Side-chain replacements in a nanobody against a DinB family protein

Target, a DinB family protein from Chloroflexota: MRKSQFLVRLANAREDWEHALNYVGSIRLGIGGVSGHWSARDVLAHILSREQYIADRLHEIAQGESLPPCQTQEELETYYTDFGYPDYESPLLTEADANEWAVRKLKHTPFMELIELELRVYDSIYESVKTLSEEQLNENNLFKRIARYTAEHYRHHATDIRKRFNLPVIR

Starting binder, a nanobody (VHH) of 112 residues: EVQLVESGGGLVQAGGSLRLSCVASGITSSSSSMAWYRQPPGNERDWVATIGGALILYADSVKGRFTVSRDNAKNTLYLQMNSLEPEDTATYYCWDLNNEIWGQGTLVTVSS

This is the structural model for those sequences.
Amino acid sequence: MRKSQFLVRLANAREDWEHALNYVGSIRLGIGGVSGHWSARDVLAHILSREQYIADRLHEIAQGESLPPCQTQEELETYYTDFGYPDYESPLLTEADANEWAVRKLKHTPFMELIELELRVYDSIYESVKTLSEEQLNENNLFKRIARYTAEHYRHHATDIRKRFNLPVIR
Amino acid sequence: EVQLVESGGGLVQAGGSLRLSCVASGITSSSSSMAWYRQPPGNERDWVATIGGALILYADSVKGRFTVSRDNAKNTLYLQMNSLEPEDTATYYCWDLNNEIWGQGTLVTVSS
Repeated sequence: MRKSQFLVRLANAREDWEHALNYVGSIRLGIGGVSGHWSARDVLAHILSREQYIADRLHEIAQGESLPPCQTQEELETYYTDFGYPDYESPLLTEADANEWAVRKLKHTPFMELIELELRVYDSIYESVKTLSEEQLNENNLFKRIARYTAEHYRHHATDIRKRFNLPVIR
Repeated sequence: EVQLVESGGGLVQAGGSLRLSCVASGITSSSSSMAWYRQPPGNERDWVATIGGALILYADSVKGRFTVSRDNAKNTLYLQMNSLEPEDTATYYCWDLNNEIWGQGTLVTVSS
């Protein structure tokens, strides 16, 4: 995949997510049923936790580092203590725990703190893709890993929001 | 490096309007998210509005009265303030979320 093509795909998915967030605003933030029982706030926390995960992994790759996924429960717990999110690529992490963890941790974080952090983390991911070589981005499924935690989430959950609130769909 | 300079503040009567500008200088990205905050006299800074790529969010206290916008070609963030109230009296700051830099502020005084 070409870097320029990936950046366009990422930016387009991001724009879709941001438009959905504009509609939600503060008024609809806590209304449940956007994704399963989750509200848009819960979805935002879920996205942010995974964005932070991949942003930090991209920074490590830029520094010539690569850590294998956690193989023991002790490693997973230490990882969580060190980073504030679980190792989302560990085989020990169940899908159920992965989905609920961020929502519980960020339950009491003020909305504006979540939004500002999420905006900074997204920019960090975008800038990391610009900085890494096309060869690096094609190694070890890195483009696909980035898309899994960003563009795919943005598209999926923007659709969830539109469905929940019967918004006009241009897609 | 990156500097933010607000302007457009002043004294205005209740019900009036002002347009604030925040000009970014130095090396900046047009994709950087920006925000307006305000600090009433003797109080902490309060969030007013945030603008990202397509994202535009307002504090409930200003929604419908204030409009944030930007001109990326000029690296300028705007805040159009209408139907001003004495409670809007504050020093207004622009904030660059990505570079984590504040402007120096511009004072808005709304008299009754």

The site is mostly helical, spanning target residues E15 to R28 and F111 to D123. The binder's CDR2 hydrogen-bonds through its backbone to target E18 and N22, CDR3 lies against target E116, L119, R120 and D123, and CDR1 and the framework add further contacts. Numbering is sequential along each chain, not by an antibody scheme.

All structures are predicted, and every effect comes from comparing computed interfaces, not from measurement. Each design is built on the best so far, called the working design.

The first design combines L97D and N98H in CDR3, where L97 packs against target E116 and L119, and N98 hydrogen-bonds to target D123. It is expected to be a much weaker binder. No reliable pose emerges. An aspartate beside target E116 plausibly trades nonpolar contact for charge repulsion, although H98 may share the blame.

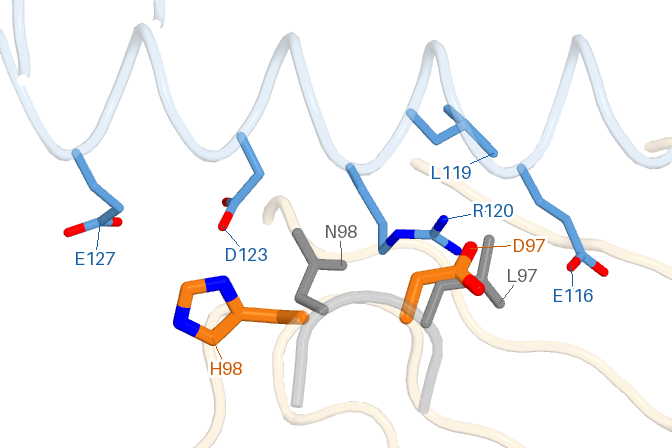
L97D and N98H on the earlier pose near target E116, L119 and D123, with old side chains gray, new ones orange and target residues blue. Throughout, dashed lines are the polar contacts of just the one model drawn; only those that persist from model to model count as bonds in the text.

G52S adds a side chain to a CDR2 glycine that only grazes target E18. The replacement is expected to hurt. S52 rests on target L119, but the backbones of binder G53 and L55 lose their hydrogen bonds to target E18, and binder N98 loses its bond to target D123. Even a small side chain seems to disturb the loop's seating.

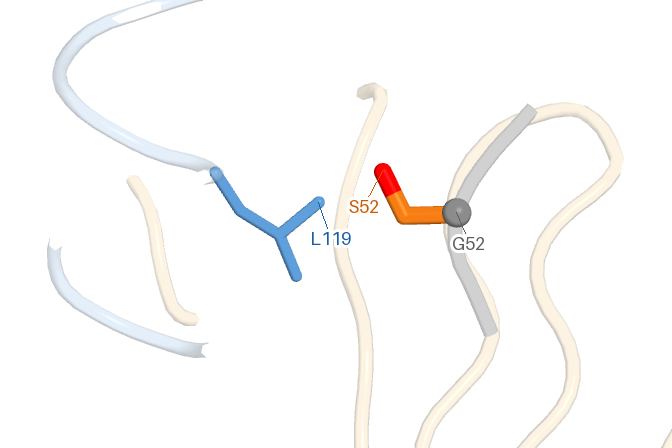
G52S beside target L119.

S33E and L97G alter two residues that lie against target L119, one in CDR1 and one in CDR3. By the score, this design is far inferior, and its placement is uncertain. Glycine removes the packing side chain at 97, while glutamate brings negative charge toward an already acidic surface. Either could be responsible.

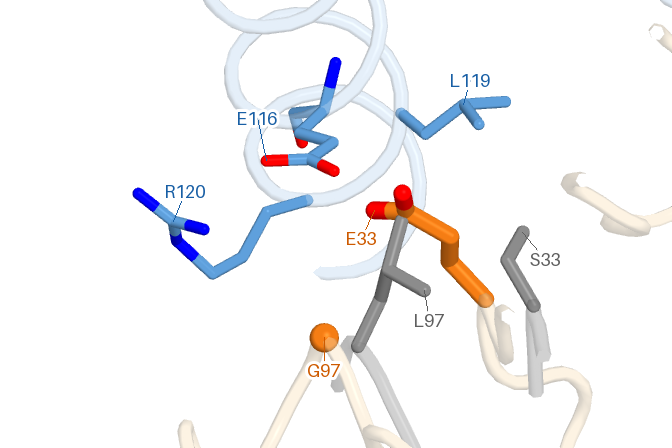
S33E and L97G with target E116, L119 and R120.

The next design makes L55Q and I56G in CDR2. L55 packs on target E18, L21 and L119, and the backbone of I56 bonds to target N22. A much weaker binder is predicted. The pose shifts, with Q55 meeting target E15 and H19, and both binder A54 and G56 lacking the bonds to target N22. New hydrogen bonds from CDR1 to target D123 and E127 do not compensate. Losing the leucine's nonpolar anchor is a likely cause, though glycine may also loosen the loop.

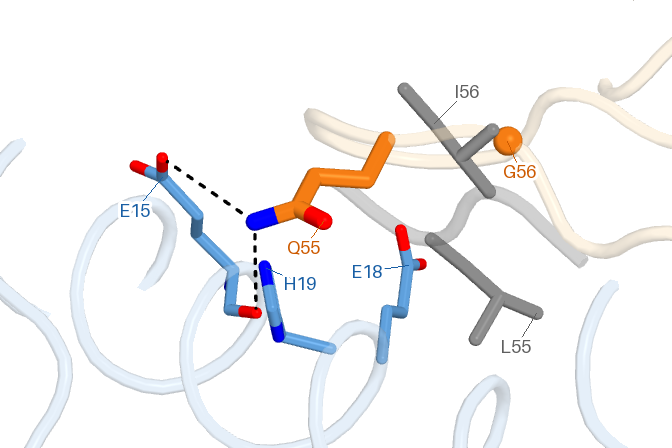
L55Q and I56G near target E15, E18 and H19, with the old binder laid onto the new pose.

G52R places a long, charged side chain at the glycine next to target E18. This is expected to hurt greatly. R52 forms salt bridges with target E18 and D123 and packs on target L119 and Y122, but it also approaches the like-charged target R14. Binder G53 and A54 lose their backbone bonds to target E18. As with serine, the added contacts appear to cost the loop its close fit.

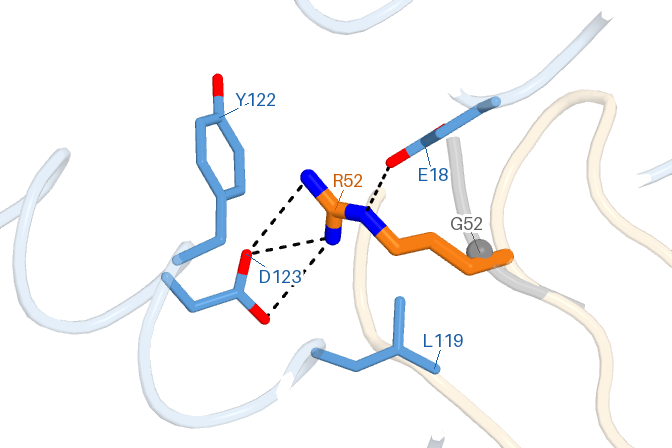
G52R among target E18, L119, Y122 and D123.

S33K and L55D put charges on two residues that contact target L119. The result is far inferior by the score, with no dependable pose. Aspartate is probably ill suited to a spot lined by target leucines and E18, but the lysine's effect cannot be separated from it.

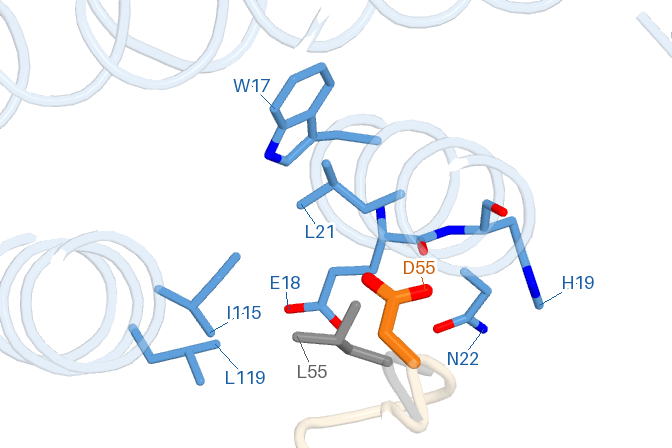
L55D on the earlier pose, near target E18, L21 and L119.

S31N changes a CDR1 serine that just brushes target D123. The score is essentially unchanged, and the starting sequence remains the working design. N31 makes only a glancing contact with target Y126, suggesting that this position lies at the edge of the interface.

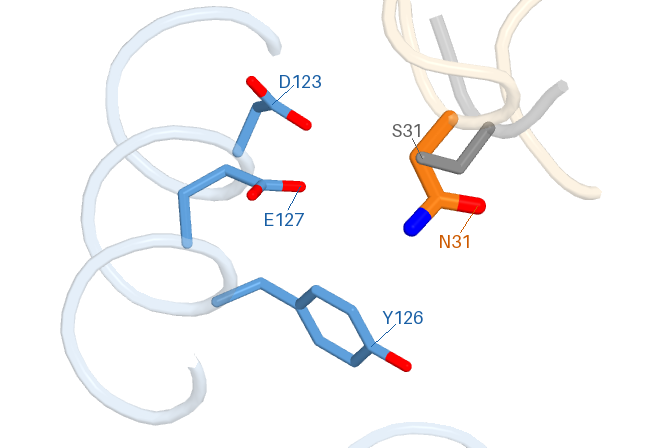
S31N near target D123, Y126 and E127.

S33G removes the side chain resting on target L119, while T50Y enlarges a CDR2 residue in faint contact with target M112 and L119. The pair is expected to hurt severely. The binder has no trustworthy placement. Tyrosine may be too bulky for the gap, or the serine's packing may be missed.

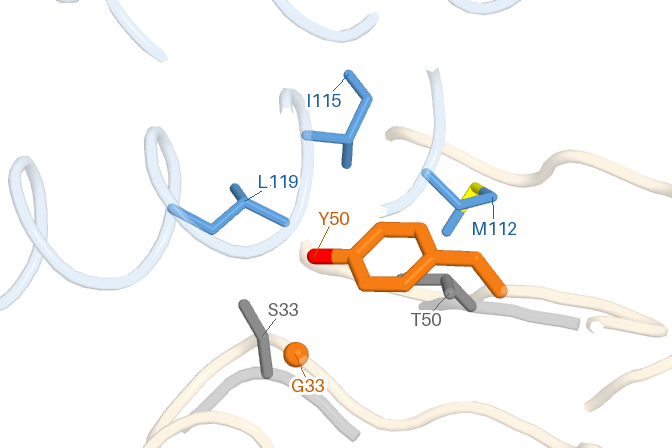
T50Y and S33G with target M112, I115 and L119.

A54G and L55Y change adjacent CDR2 residues. A54 packs on target H19 and bonds through its backbone to target E18 and N22, while L55 lies against target L21 and L119. This design is expected to be a far weaker binder, and its pose is unresolved. An aromatic ring may not fit the leucine's space, and glycine may make the bonded backbone too flexible.

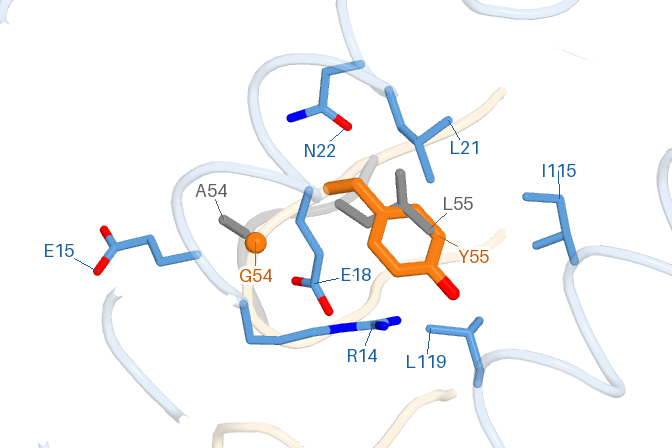
L55Y and A54G on the earlier pose, near target E18, L21, N22 and L119.

S31T modifies the serine that skims target D123, and E100R reverses the charge of a CDR3 residue that forms a salt bridge with target R120. The design is superior by the score and becomes the working design. T31 still hardly reaches target D123. R100 packs against target R120, with like charges now close together. The contacts do not explain the gain, though they suggest that the salt bridge is dispensable.

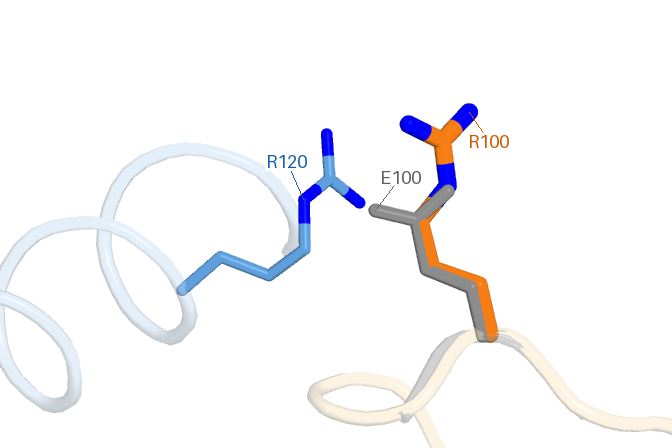
E100R beside target R120.

T31G then removes the side chain near target D123, and I56R changes the residue whose backbone bonds to target N22. Together they are expected to help, and both enter the working design. G31 has no steady target contact, and R56 keeps the backbone bond. Added positive charge may suit the acidic site, but no new contact supports this, and neither replacement can be credited alone.

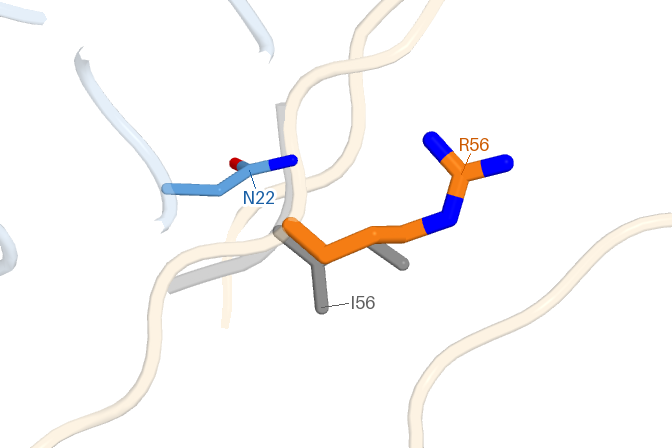
I56R beside target N22.

L57V shortens a CDR2 residue that packs on target F111 and I115, and L97Y enlarges the one on target E116 and L119. The expected result is a weaker binder. V57 no longer reaches target I115. Y97 keeps the leucine's partners, but binder Y37 loses its hydrogen bond to target E116. Valine may be too short, or the new ring may crowd that glutamate.

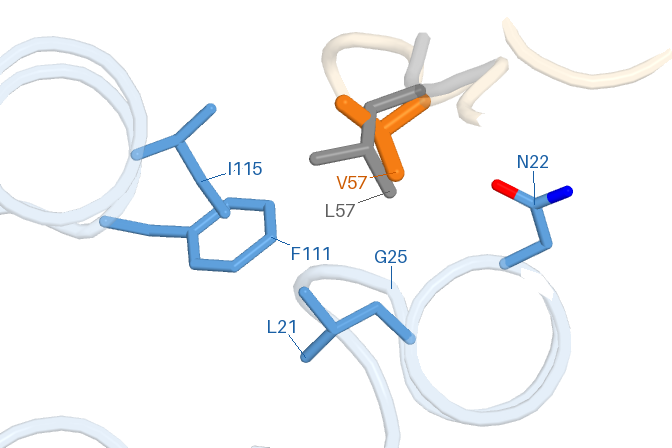
L57V near target L21, F111 and I115.

A54Q and L97R lengthen the residues lying against target H19 and against target E116 and L119, respectively. By the score, the design falls far below the working design. Q54 keeps its backbone bonds and reaches target E15, while R97 gains a salt bridge with target E116 and packing on target R120. These contacts leave the loss unexplained, although burying large polar groups can cost more than their new interactions return.

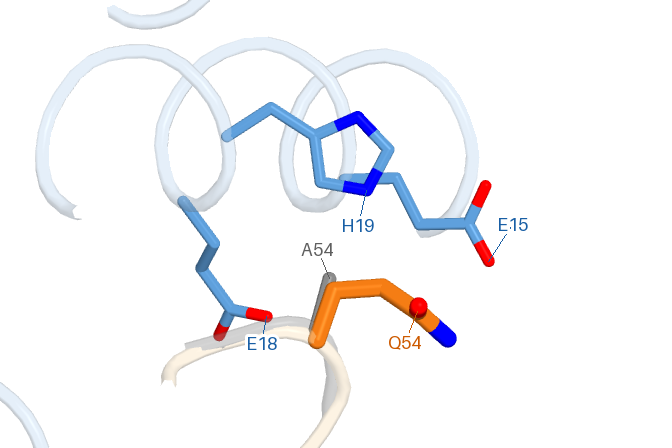
A54Q with target E15, E18 and H19.

A54N changes the same alanine beside target H19, and N98W replaces the asparagine bonded to target D123. This combination is expected to hurt. N54 retains the backbone bonds and adds packing on target E15 and E18. W98 lies against target D123 and S124 without the hydrogen bond. That lost bond is a plausible cause, though N54 may contribute.

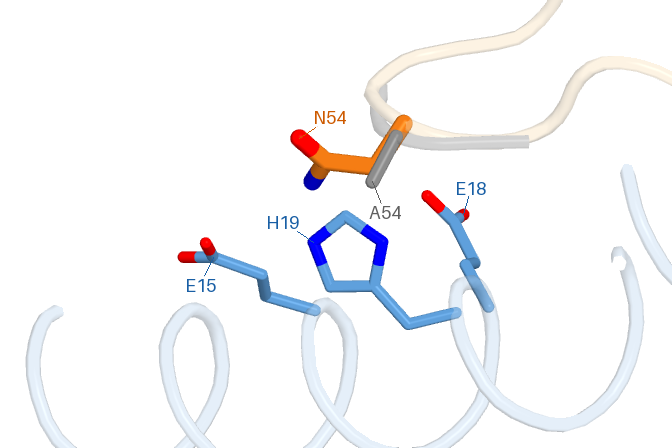
A54N with target E15, E18 and H19.

S33N alone changes the serine on target L119. It is expected to make little difference and is not kept. N33 preserves the packing and adds a hydrogen bond to target D123, while binder N98 stops packing on that aspartate. The gain and loss may cancel.

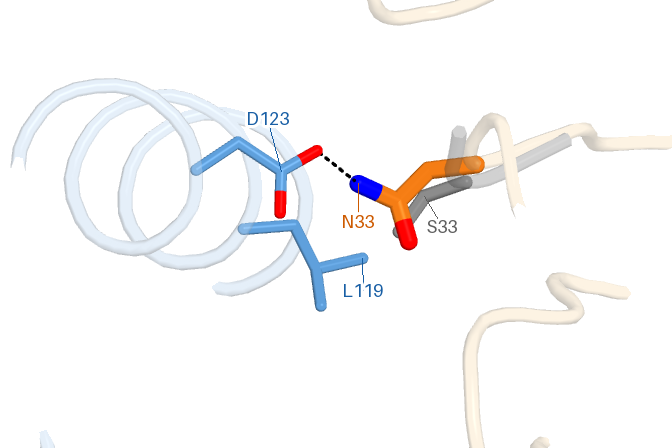
S33N with target L119 and D123.

L97I moves the branch point of the side chain that packs on target E116 and L119. A stronger binder is expected, and I97 joins the working design. It keeps both contacts and extends to target R120. Binder W95 gains a hydrogen bond to target E116, although binder L57 loses contact with target F111. Isoleucine probably fits this stretch of helix better while preserving leucine's size and nonpolar character.

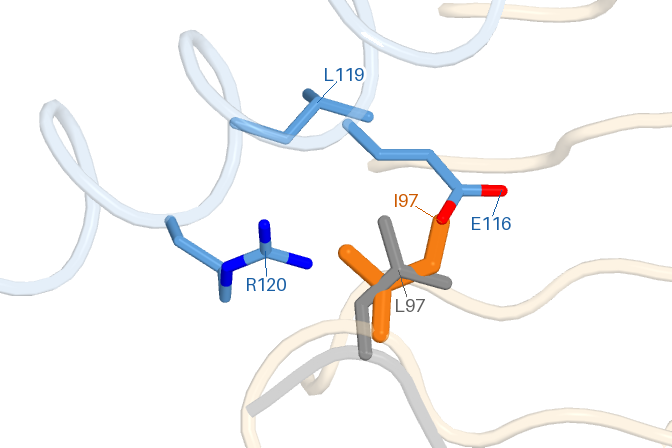
L97I with target E116, L119 and R120.

L55N and N98S replace the leucine against target L21 and L119 and the asparagine bonded to target D123. The design is markedly inferior by the score. The binder shifts, leaving N55 in faint contact with target E60 and S98 only grazing target R120, V121 and S124. Removing a nonpolar anchor and a hydrogen bond together probably leaves too little to hold the original pose.

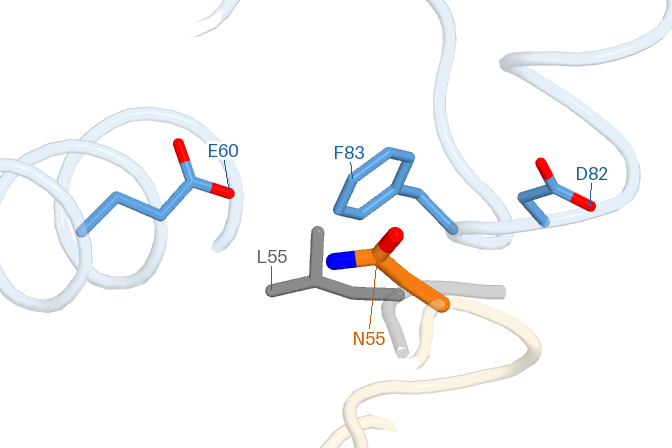
L55N near target E60, D82 and F83, with the old binder laid onto the new pose.

The best design overall carries S31G, I56R, L97I and E100R. It has a confidently modelled interface and is expected to be a much stronger binder than the start.

Final binder: EVQLVESGGGLVQAGGSLRLSCVASGITSSGSSMAWYRQPPGNERDWVATIGGALRLYADSVKGRFTVSRDNAKNTLYLQMNSLEPEDTATYYCWDINNRIWGQGTLVTVSS

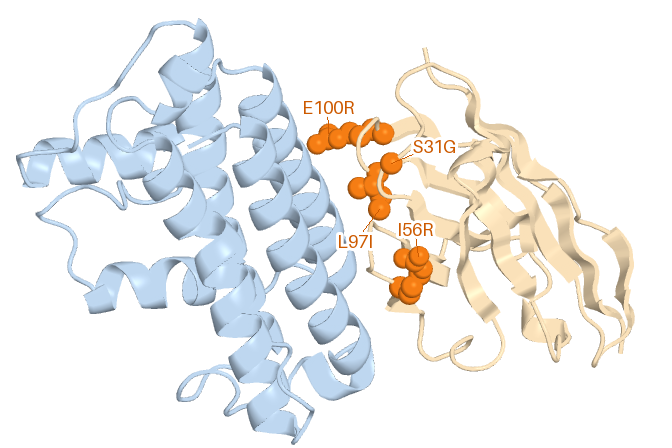
The final complex, with the target pale blue, the binder pale orange and side chains that differ from the start as orange spheres.

The predictions favor a binder that covers the target's nonpolar patch with medium-sized aliphatic side chains: L55 on target L21 and L119, L57 on target I115, and I97 on target L119 and the adjoining E116 and R120. The preference for isoleucine at 97 rests on a single replacement. Designs with polar, charged or aromatic residues at 55 or 97 all fare worse, though each also carries a second change.

Around this core, the predictions favor glycine at binder position 52 and alanine at 54, with the CDR2 backbone bonded to target E18 and N22. They also favor N98 on target D123 and a small, neutral polar residue at 33. Binder Y37 and W95 bond to target E116, while the untested framework residues W47 and D60 meet target M112 and S26. Binder position 31 is tolerant, and arginine is accepted at 56 and 100, even with the latter beside target R120. The changes to avoid are a side chain at 52, loss of the aliphatic anchors, and added salt bridges that come at the expense of the CDR2 backbone bonds.